# A nanobody interface with a putative quinol monooxygenase

Target, a putative quinol monooxygenase from Paracoccus: MYKFIITIDCQPGTRSQILARAPAAQAATRAEPGCLAYDFYTCTDDPERLVFVETWKDRAAHDFHMEQPYTKAFIAFHEQFHRHFTFETINVAG

Starting nanobody, numbered sequentially: QVQLVESGGGLVQPGRSLRLSCAASGYTISNYVGAWYRQAPGKQRELVASIGGRGNTDYADSVKGRFTISRDNGKNTVYLQMNSLKPEDTAVYYCNVSYGRYWGQGTQVTVSS

A model of the two together, with the target as the first chain:
Amino acid sequence: MYKFIITIDCQPGTRSQILARAPAAQAATRAEPGCLAYDFYTCTDDPERLVFVETWKDRAAHDFHMEQPYTKAFIAFHEQFHRHFTFETINVAG
Amino acid sequence: QVQLVESGGGLVQPGRSLRLSCAASGYTISNYVGAWYRQAPGKQRELVASIGGRGNTDYADSVKGRFTISRDNGKNTVYLQMNSLKPEDTAVYYCNVSYGRYWGQGTQVTVSS
């Protein structure tokens, strides 16, 4: 199992633009055979914070996801808005 | 698959400059967040600088005013210009693309008299 957690402090007013595209990105990604979870979260008291939590069967499942046209389009859209970010990668054998 | 190759590291005296390059192949990375991380012996890897798909940048406080991240999308490459180097900048520098998803192998920067 491969888990990826990205915390983004968005530029002011841009989180809502990313969230507007989230349903389509989630629907397409959750249909992939190796996607175990693909979820977005907001902070209750920070209007600029957005958290991506992705869970993949294995690294190959994540690599397949990254090659999809809808993934590339979503990345091209949302990776322009950060002020700061952090990430965590968790690899659990079995 | 994205492959990232860093170059430009080396041994330099304090006060000198180096320019790191991270050339990507396999995919066009122009719309991805590019970043430089560094890791000194016995320390955690830390973000040095990042550049977003439309040129938005962020810097660690310890390097602001001395380091500049940039990109050349025609060459599919991210750069780190490091000026006024200090011994504290000694580390392995890693290129990263897309919020920690893709990593280079690292290039050593050593700042010493």

All structures and effects on binding were computed, not measured.

## The binding loops around target Glu79

The nanobody containing tyrosine 32 to phenylalanine, valine 33 to isoleucine and tyrosine 99 to threonine was predicted to bind far more loosely than its parent, the starting design. No reliable complex emerged. In CDR3, Tyr99 had rested against target strand residues Ile6, Ile8 and Phe85, a hydrophobic patch that threonine may have been too short to cover.

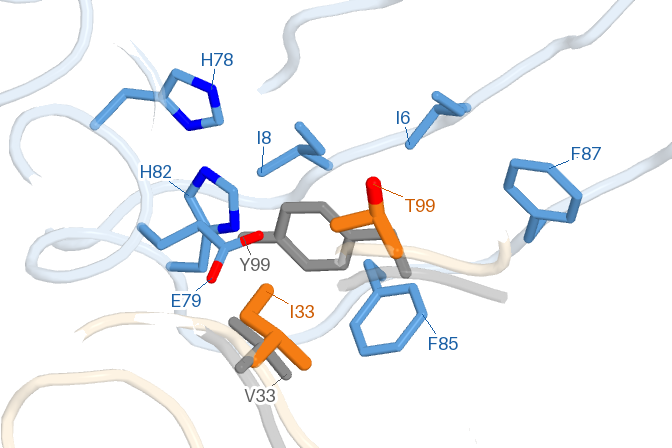
Tyrosine 99 to threonine and valine 33 to isoleucine near target Ile6, Glu79 and Phe85, with old side chains gray, new ones orange and target residues blue. Each close-up shows one of several predicted models, with close polar atoms joined by dashes; the description keeps to bonds found in a majority of the models.

With valine 33 to proline, arginine 54 to leucine and aspartate 58 to serine, the binder ranked far below the parent in predicted binding and could not be placed confidently. The backbone of its Val33 had hydrogen-bonded to Glu79 on a target helix. Proline, which lacks an amide hydrogen, may have disrupted that bond.

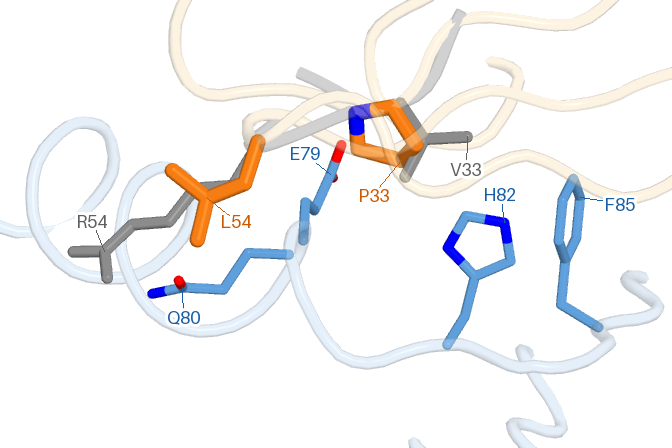
Valine 33 to proline and arginine 54 to leucine, overlaid on the parent pose near target Glu79 and Gln80.

Replacements of tyrosine 32 to phenylalanine, glycine 53 to isoleucine and arginine 54 to leucine seemed to diminish modelled affinity sharply, leaving the pose uncertain. In CDR2, Gly53 had made a backbone hydrogen bond with target Glu79, and Arg54 had bonded to target Gln80. Two bulky hydrophobic residues together may have suited this polar edge poorly.

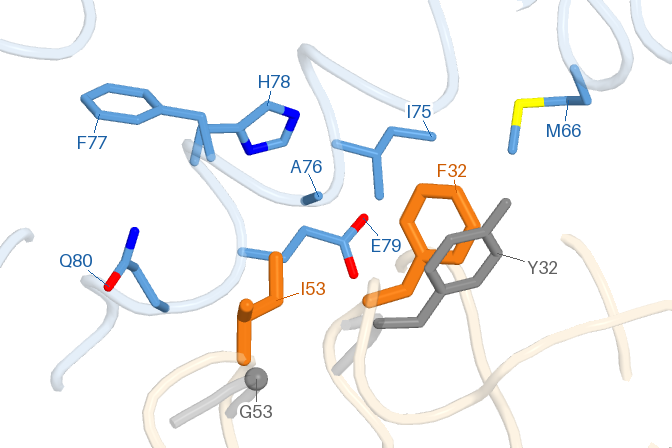
Tyrosine 32 to phenylalanine and glycine 53 to isoleucine, overlaid on the parent pose near target Ile75 and Glu79.

When glycine 52 to arginine, tyrosine 99 to histidine and glycine 100 to proline were introduced, the predicted verdict was severe impairment, with no dependable pose. Both glycines had only grazed the target, so their replacements may have distorted the loops. Histidine also offered less nonpolar surface to target Ile6 and Ile8.

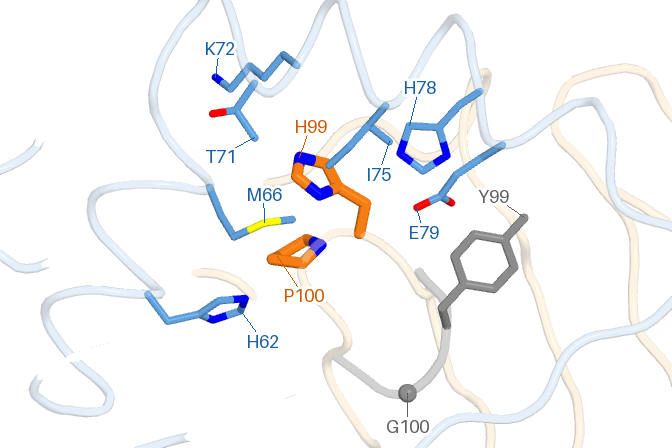
Tyrosine 99 to histidine and glycine 100 to proline, overlaid on the parent pose near target His78 and Glu79.

## Polar contacts of CDR2 and CDR3

Introducing tyrosine 27 to histidine, serine 50 to threonine and serine 98 to glycine greatly lowered predicted binding and left the complex unresolved. Binder Ser50 and Ser98 had hydrogen-bonded to target His82 and Glu79, respectively. Glycine removed one hydroxyl, and threonine's extra methyl may have displaced the other.

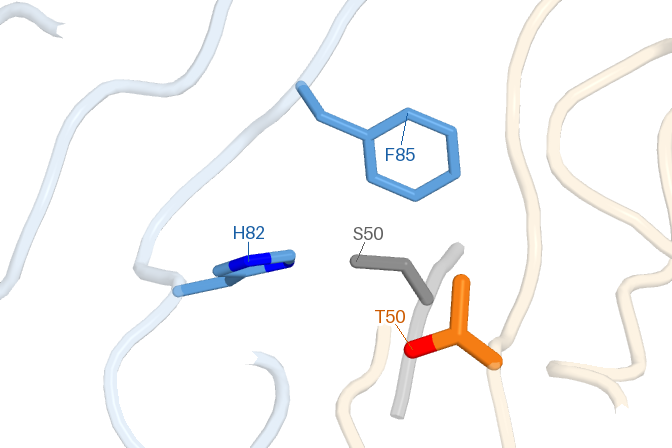
Serine 50 to threonine beside target His82 and Phe85.

The mutant containing asparagine 31 to leucine, aspartate 58 to asparagine and arginine 101 to histidine was predicted to bind much more loosely, in no clear orientation. Binder Arg101 had formed salt bridges with target Glu54 and Glu79 while lying against Phe4, His62 and Met66. A shorter, mostly neutral histidine probably could not serve both acids.

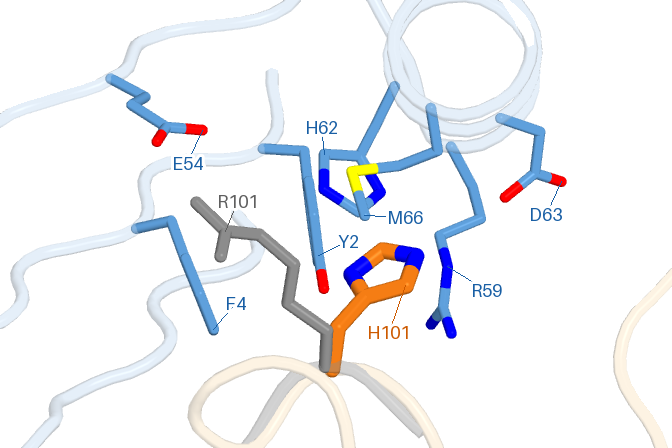
Arginine 101 to histidine, overlaid on the parent pose near target Phe4, Glu54 and His62.

With glycine 52 to arginine, serine 98 to lysine and tyrosine 99 to lysine, the binder fell far below the parent in predicted binding and lacked a credible pose. Although the acidic target Glu79 was nearby, binder Lys99 would have brought charge onto the hydrophobic patch, a plausible penalty.

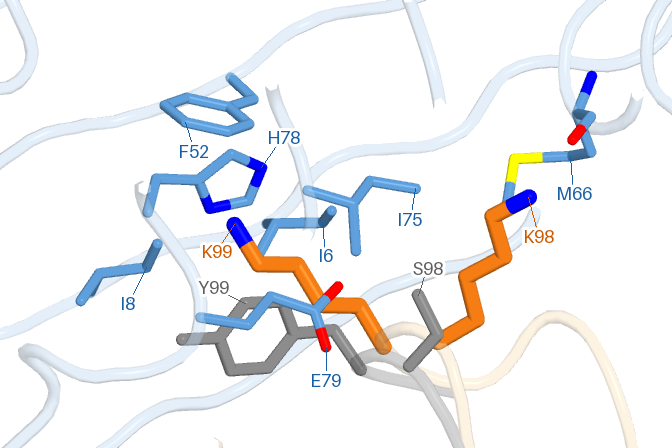
Tyrosine 99 to lysine and serine 98 to lysine, overlaid on the parent pose near target Ile6, Ile8 and Glu79.

## The CDR1 and CDR2 edges

Together, tyrosine 27 to arginine, glycine 53 to valine and arginine 54 to serine seemed to enhance predicted affinity, and this mutant became the parent. Binder Tyr27 had only brushed target Lys72, whereas Arg27 formed a salt bridge with target Glu67 and a hydrogen bond to the Met66 backbone. Binder Val53 kept the backbone bond to target Glu79 and added packing against Glu79 and Gln80, while the small, polar Ser54 bonded to the backbone of target Gln80. Any of these could have contributed.

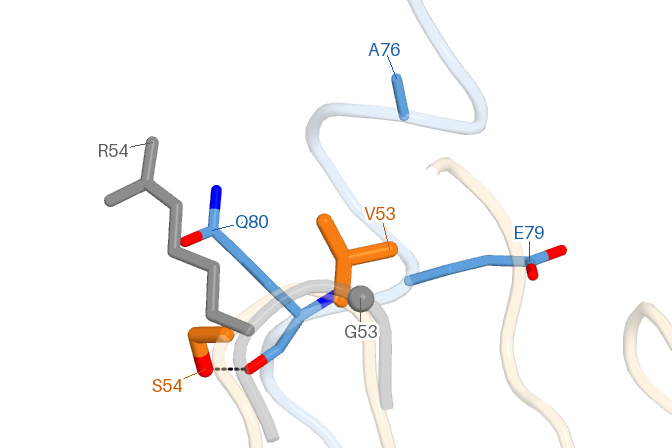
Glycine 53 to valine and arginine 54 to serine beside target Ala76, Glu79 and Gln80.

When serine 54 to arginine, asparagine 56 to aspartate and arginine 101 to tyrosine were introduced into the new parent, predicted binding was heavily impaired and no pose was convincing. Tyrosine could not replace the salt bridges of binder Arg101. Binder Asn56 had bonded to the backbone of target Gln80 and His82, possibly using a donor that aspartate lacks.

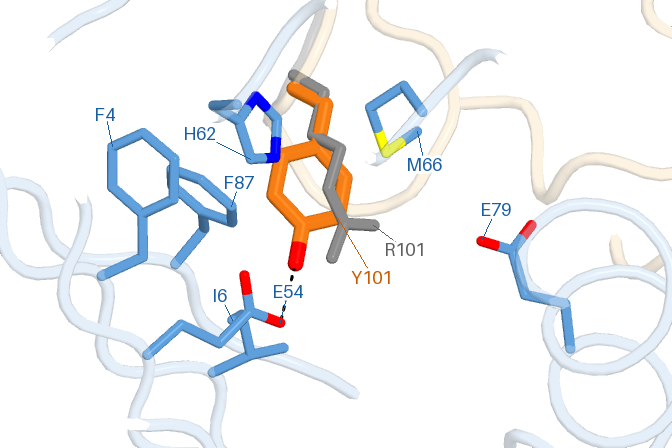
Arginine 101 to tyrosine near target Phe4, Glu54 and Glu79.

Introducing asparagine 31 to glycine, tyrosine 32 to proline and aspartate 58 to glutamate lowered computed binding steeply, without a reliable placement. Binder Asn31 and Tyr32 had leaned on target helix residues Ala76 and Ile75, and a glycine-proline pair may have reshaped CDR1. The longer glutamate may also have missed the hydrogen bond to target His84.

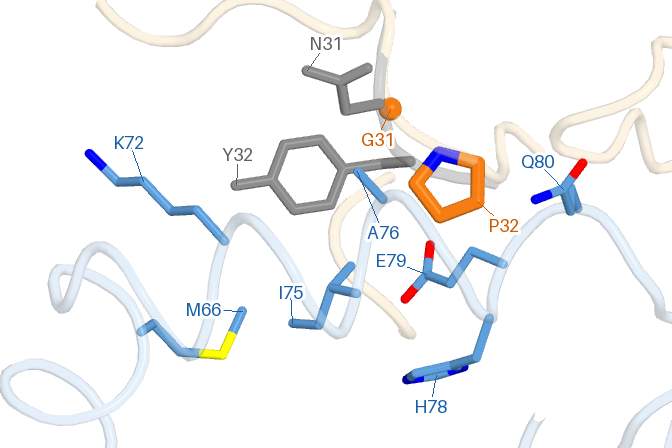
Tyrosine 32 to proline and asparagine 31 to glycine, overlaid on the parent pose near target Ile75 and Ala76.

## The hydrophobic patch and neighboring helices

The sequence containing arginine 27 to tyrosine, isoleucine 51 to tryptophan and tyrosine 99 to tryptophan was predicted to bind far more loosely, and its pose was doubtful. Binder Ile51 had scarcely met the target, so tryptophan there may have disturbed the nanobody itself. At position 99, the rigid double ring may have been too large.

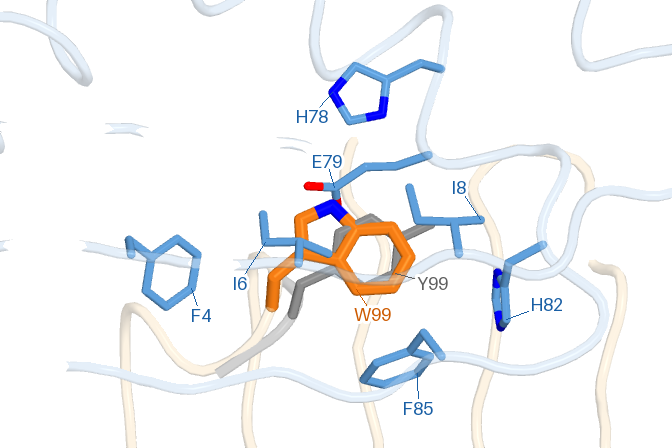
Tyrosine 99 to tryptophan, overlaid on the parent pose near target Ile6, Ile8 and Phe85.

With tyrosine 32 to phenylalanine, serine 50 to threonine and tyrosine 99 to arginine, the binder ranked far below the parent in expected affinity and had no trustworthy pose. Like lysine, arginine probably matched the nonpolar target Ile6, Ile8 and Phe85 poorly, although both accompanying replacements had also appeared in weaker-ranked mutants.

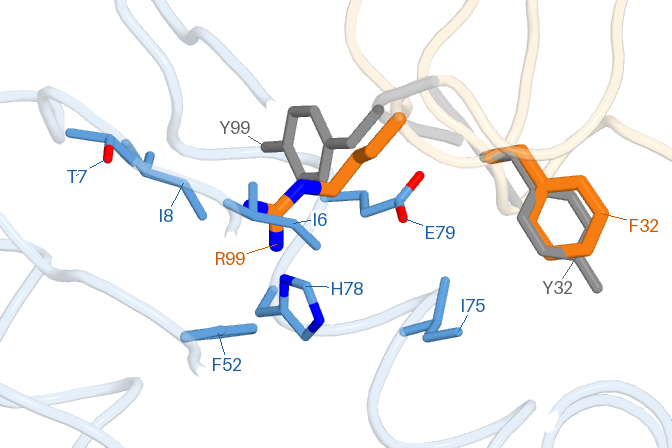
Tyrosine 99 to arginine and tyrosine 32 to phenylalanine, overlaid on the parent pose near target Ile6, Ile8 and Ile75.

Combining tyrosine 32 to arginine, glycine 52 to serine and tyrosine 102 to arginine seemed to diminish predicted affinity greatly, leaving the complex ill defined. The two tyrosines had covered target Ile75 and Met66, nonpolar helix residues that presumably favored rings over charged groups.

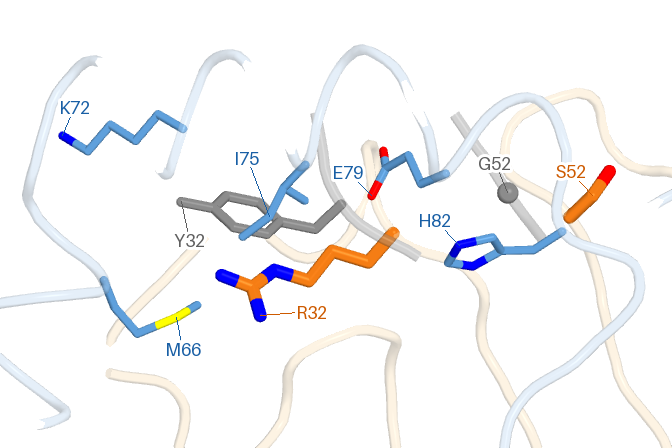
Tyrosine 32 to arginine and glycine 52 to serine near target Ile75, Glu79 and His82.

When arginine 27 to leucine, asparagine 56 to tyrosine and tyrosine 99 to methionine were introduced, the predicted verdict was improvement, and this mutant became the parent. Binder Met99 retained packing against target Ile6, Ile8, Glu79, His82 and Phe85, though not His78, and its flexible, nonpolar chain may have fitted the patch well. Binder Tyr56 exchanged asparagine's hydrogen bonds for packing against target Gln11 and Arg83. Binder Leu27 made no persistent contact, and Arg101 lost its hydrogen bond to target His62. Better packing may have outweighed the lost polar contacts, including the salt bridge to target Glu67, but no replacement was tested alone.

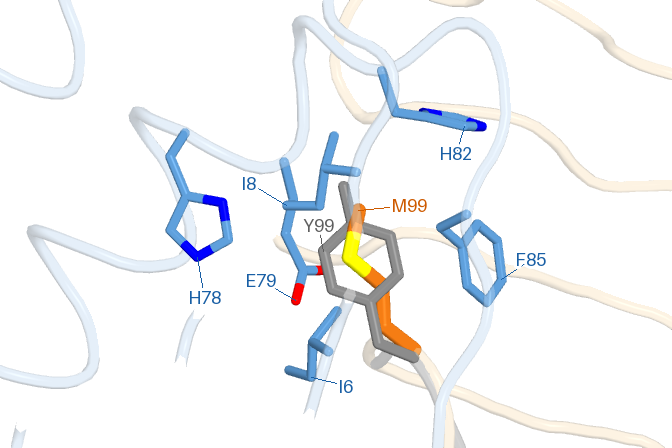
Tyrosine 99 to methionine beside target Ile6, Ile8 and Phe85.

Introducing tyrosine 32 to phenylalanine, valine 33 to threonine and methionine 99 to tyrosine greatly lowered predicted binding relative to this parent. Binder Phe32 still touched target Ile75, and Thr33 added hydrogen bonds to target Glu79 in place of packing against it. Binder Tyr99 bonded to target His82, while binder Ser50 ceased to. These contacts did not readily explain so large a decline.

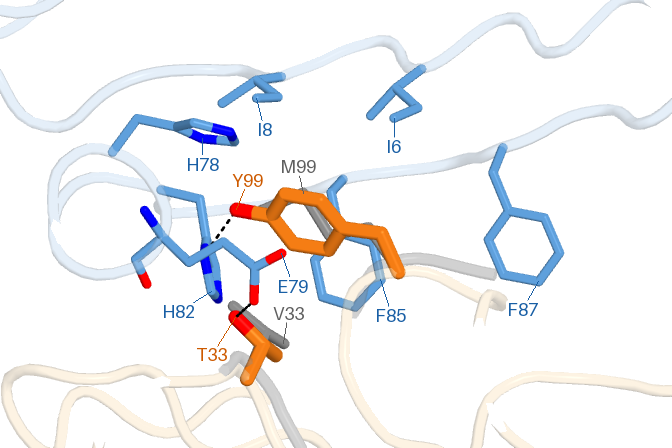
Methionine 99 to tyrosine and valine 33 to threonine near target Glu79, His82 and Phe85.

## The acidic pair and the CDR2 loop

The sequence containing tyrosine 32 to serine, valine 33 to alanine and arginine 101 to proline was modelled as binding far more loosely, with no settled pose. The smaller CDR1 side chains probably gave up packing against target Ile75, His82 and Phe85, and proline could not pair with target Glu54 or Glu79.

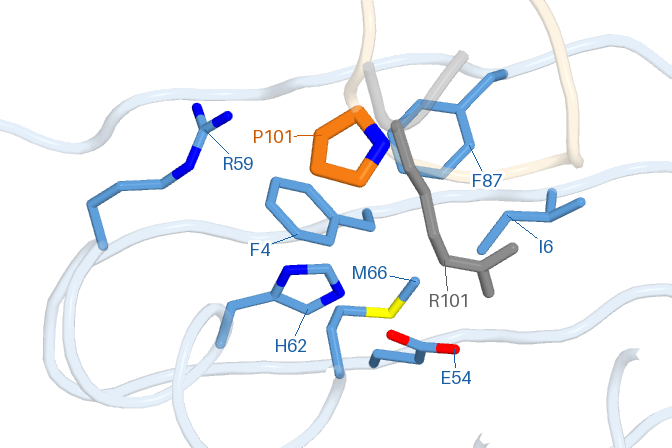
Arginine 101 to proline near target Phe4, Glu54 and Met66.

With valine 53 to glycine, tyrosine 56 to serine and serine 98 to asparagine, the binder ranked far below the parent in predicted binding and could not be positioned reliably. Shrinking both CDR2 side chains probably removed packing against target Glu79, Gln80, Gln11 and Arg83. Asparagine may also have been too long to reproduce the serine's bond to target Glu79.

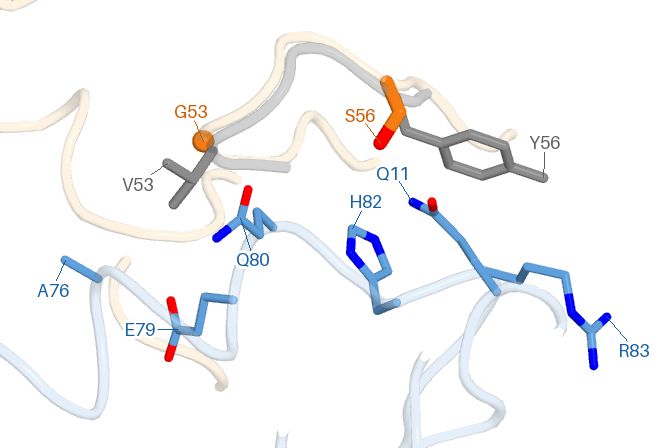
Tyrosine 56 to serine and valine 53 to glycine, overlaid on the parent pose near target Gln11, Gln80 and Arg83.

## The whole interface

The best design carried tyrosine 27 to leucine, glycine 53 to valine, arginine 54 to serine, asparagine 56 to tyrosine and tyrosine 99 to methionine. Its predicted binding was far better than that of the starting nanobody, and its interface was modelled with moderate confidence.

Final nanobody: QVQLVESGGGLVQPGRSLRLSCAASGLTISNYVGAWYRQAPGKQRELVASIGVSGYTDYADSVKGRFTISRDNGKNTVYLQMNSLKPEDTAVYYCNVSMGRYWGQGTQVTVSS

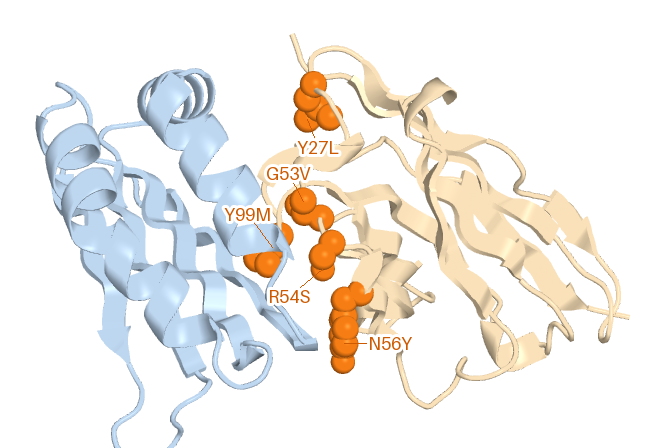
The final complex, with the target pale blue, the binder pale orange and side chains that differ from the start as orange spheres.

The predictions favored a binder that surrounded target Glu79 and covered the adjacent hydrophobic strands. In CDR3, this meant serine at 98 for a hydrogen bond to target Glu79, nonpolar methionine at 99 against target Ile6, Ile8 and Phe85, and arginine at 101 bridging target Glu54 and Glu79. Valines at binder positions 33 and 53 combined packing with backbone bonds to that same Glu79. Short polar residues at 50, 54 and 58 bonded to target His82, Gln80 and His84. Aromatic residues completed the interface: 32 against target Ile75, 56 against Gln11 and Arg83, 102 against Met66, and 37 and 103 against Phe87. Binder position 27 needed no lasting contact.

The predictions disfavored mutants with a positively charged, short polar or oversized residue at 99, loss of Arg101, proline in the contacting loops, or any tested change at 32, 33 or 98. Because replacements always came in groups, these preferences remained inferences.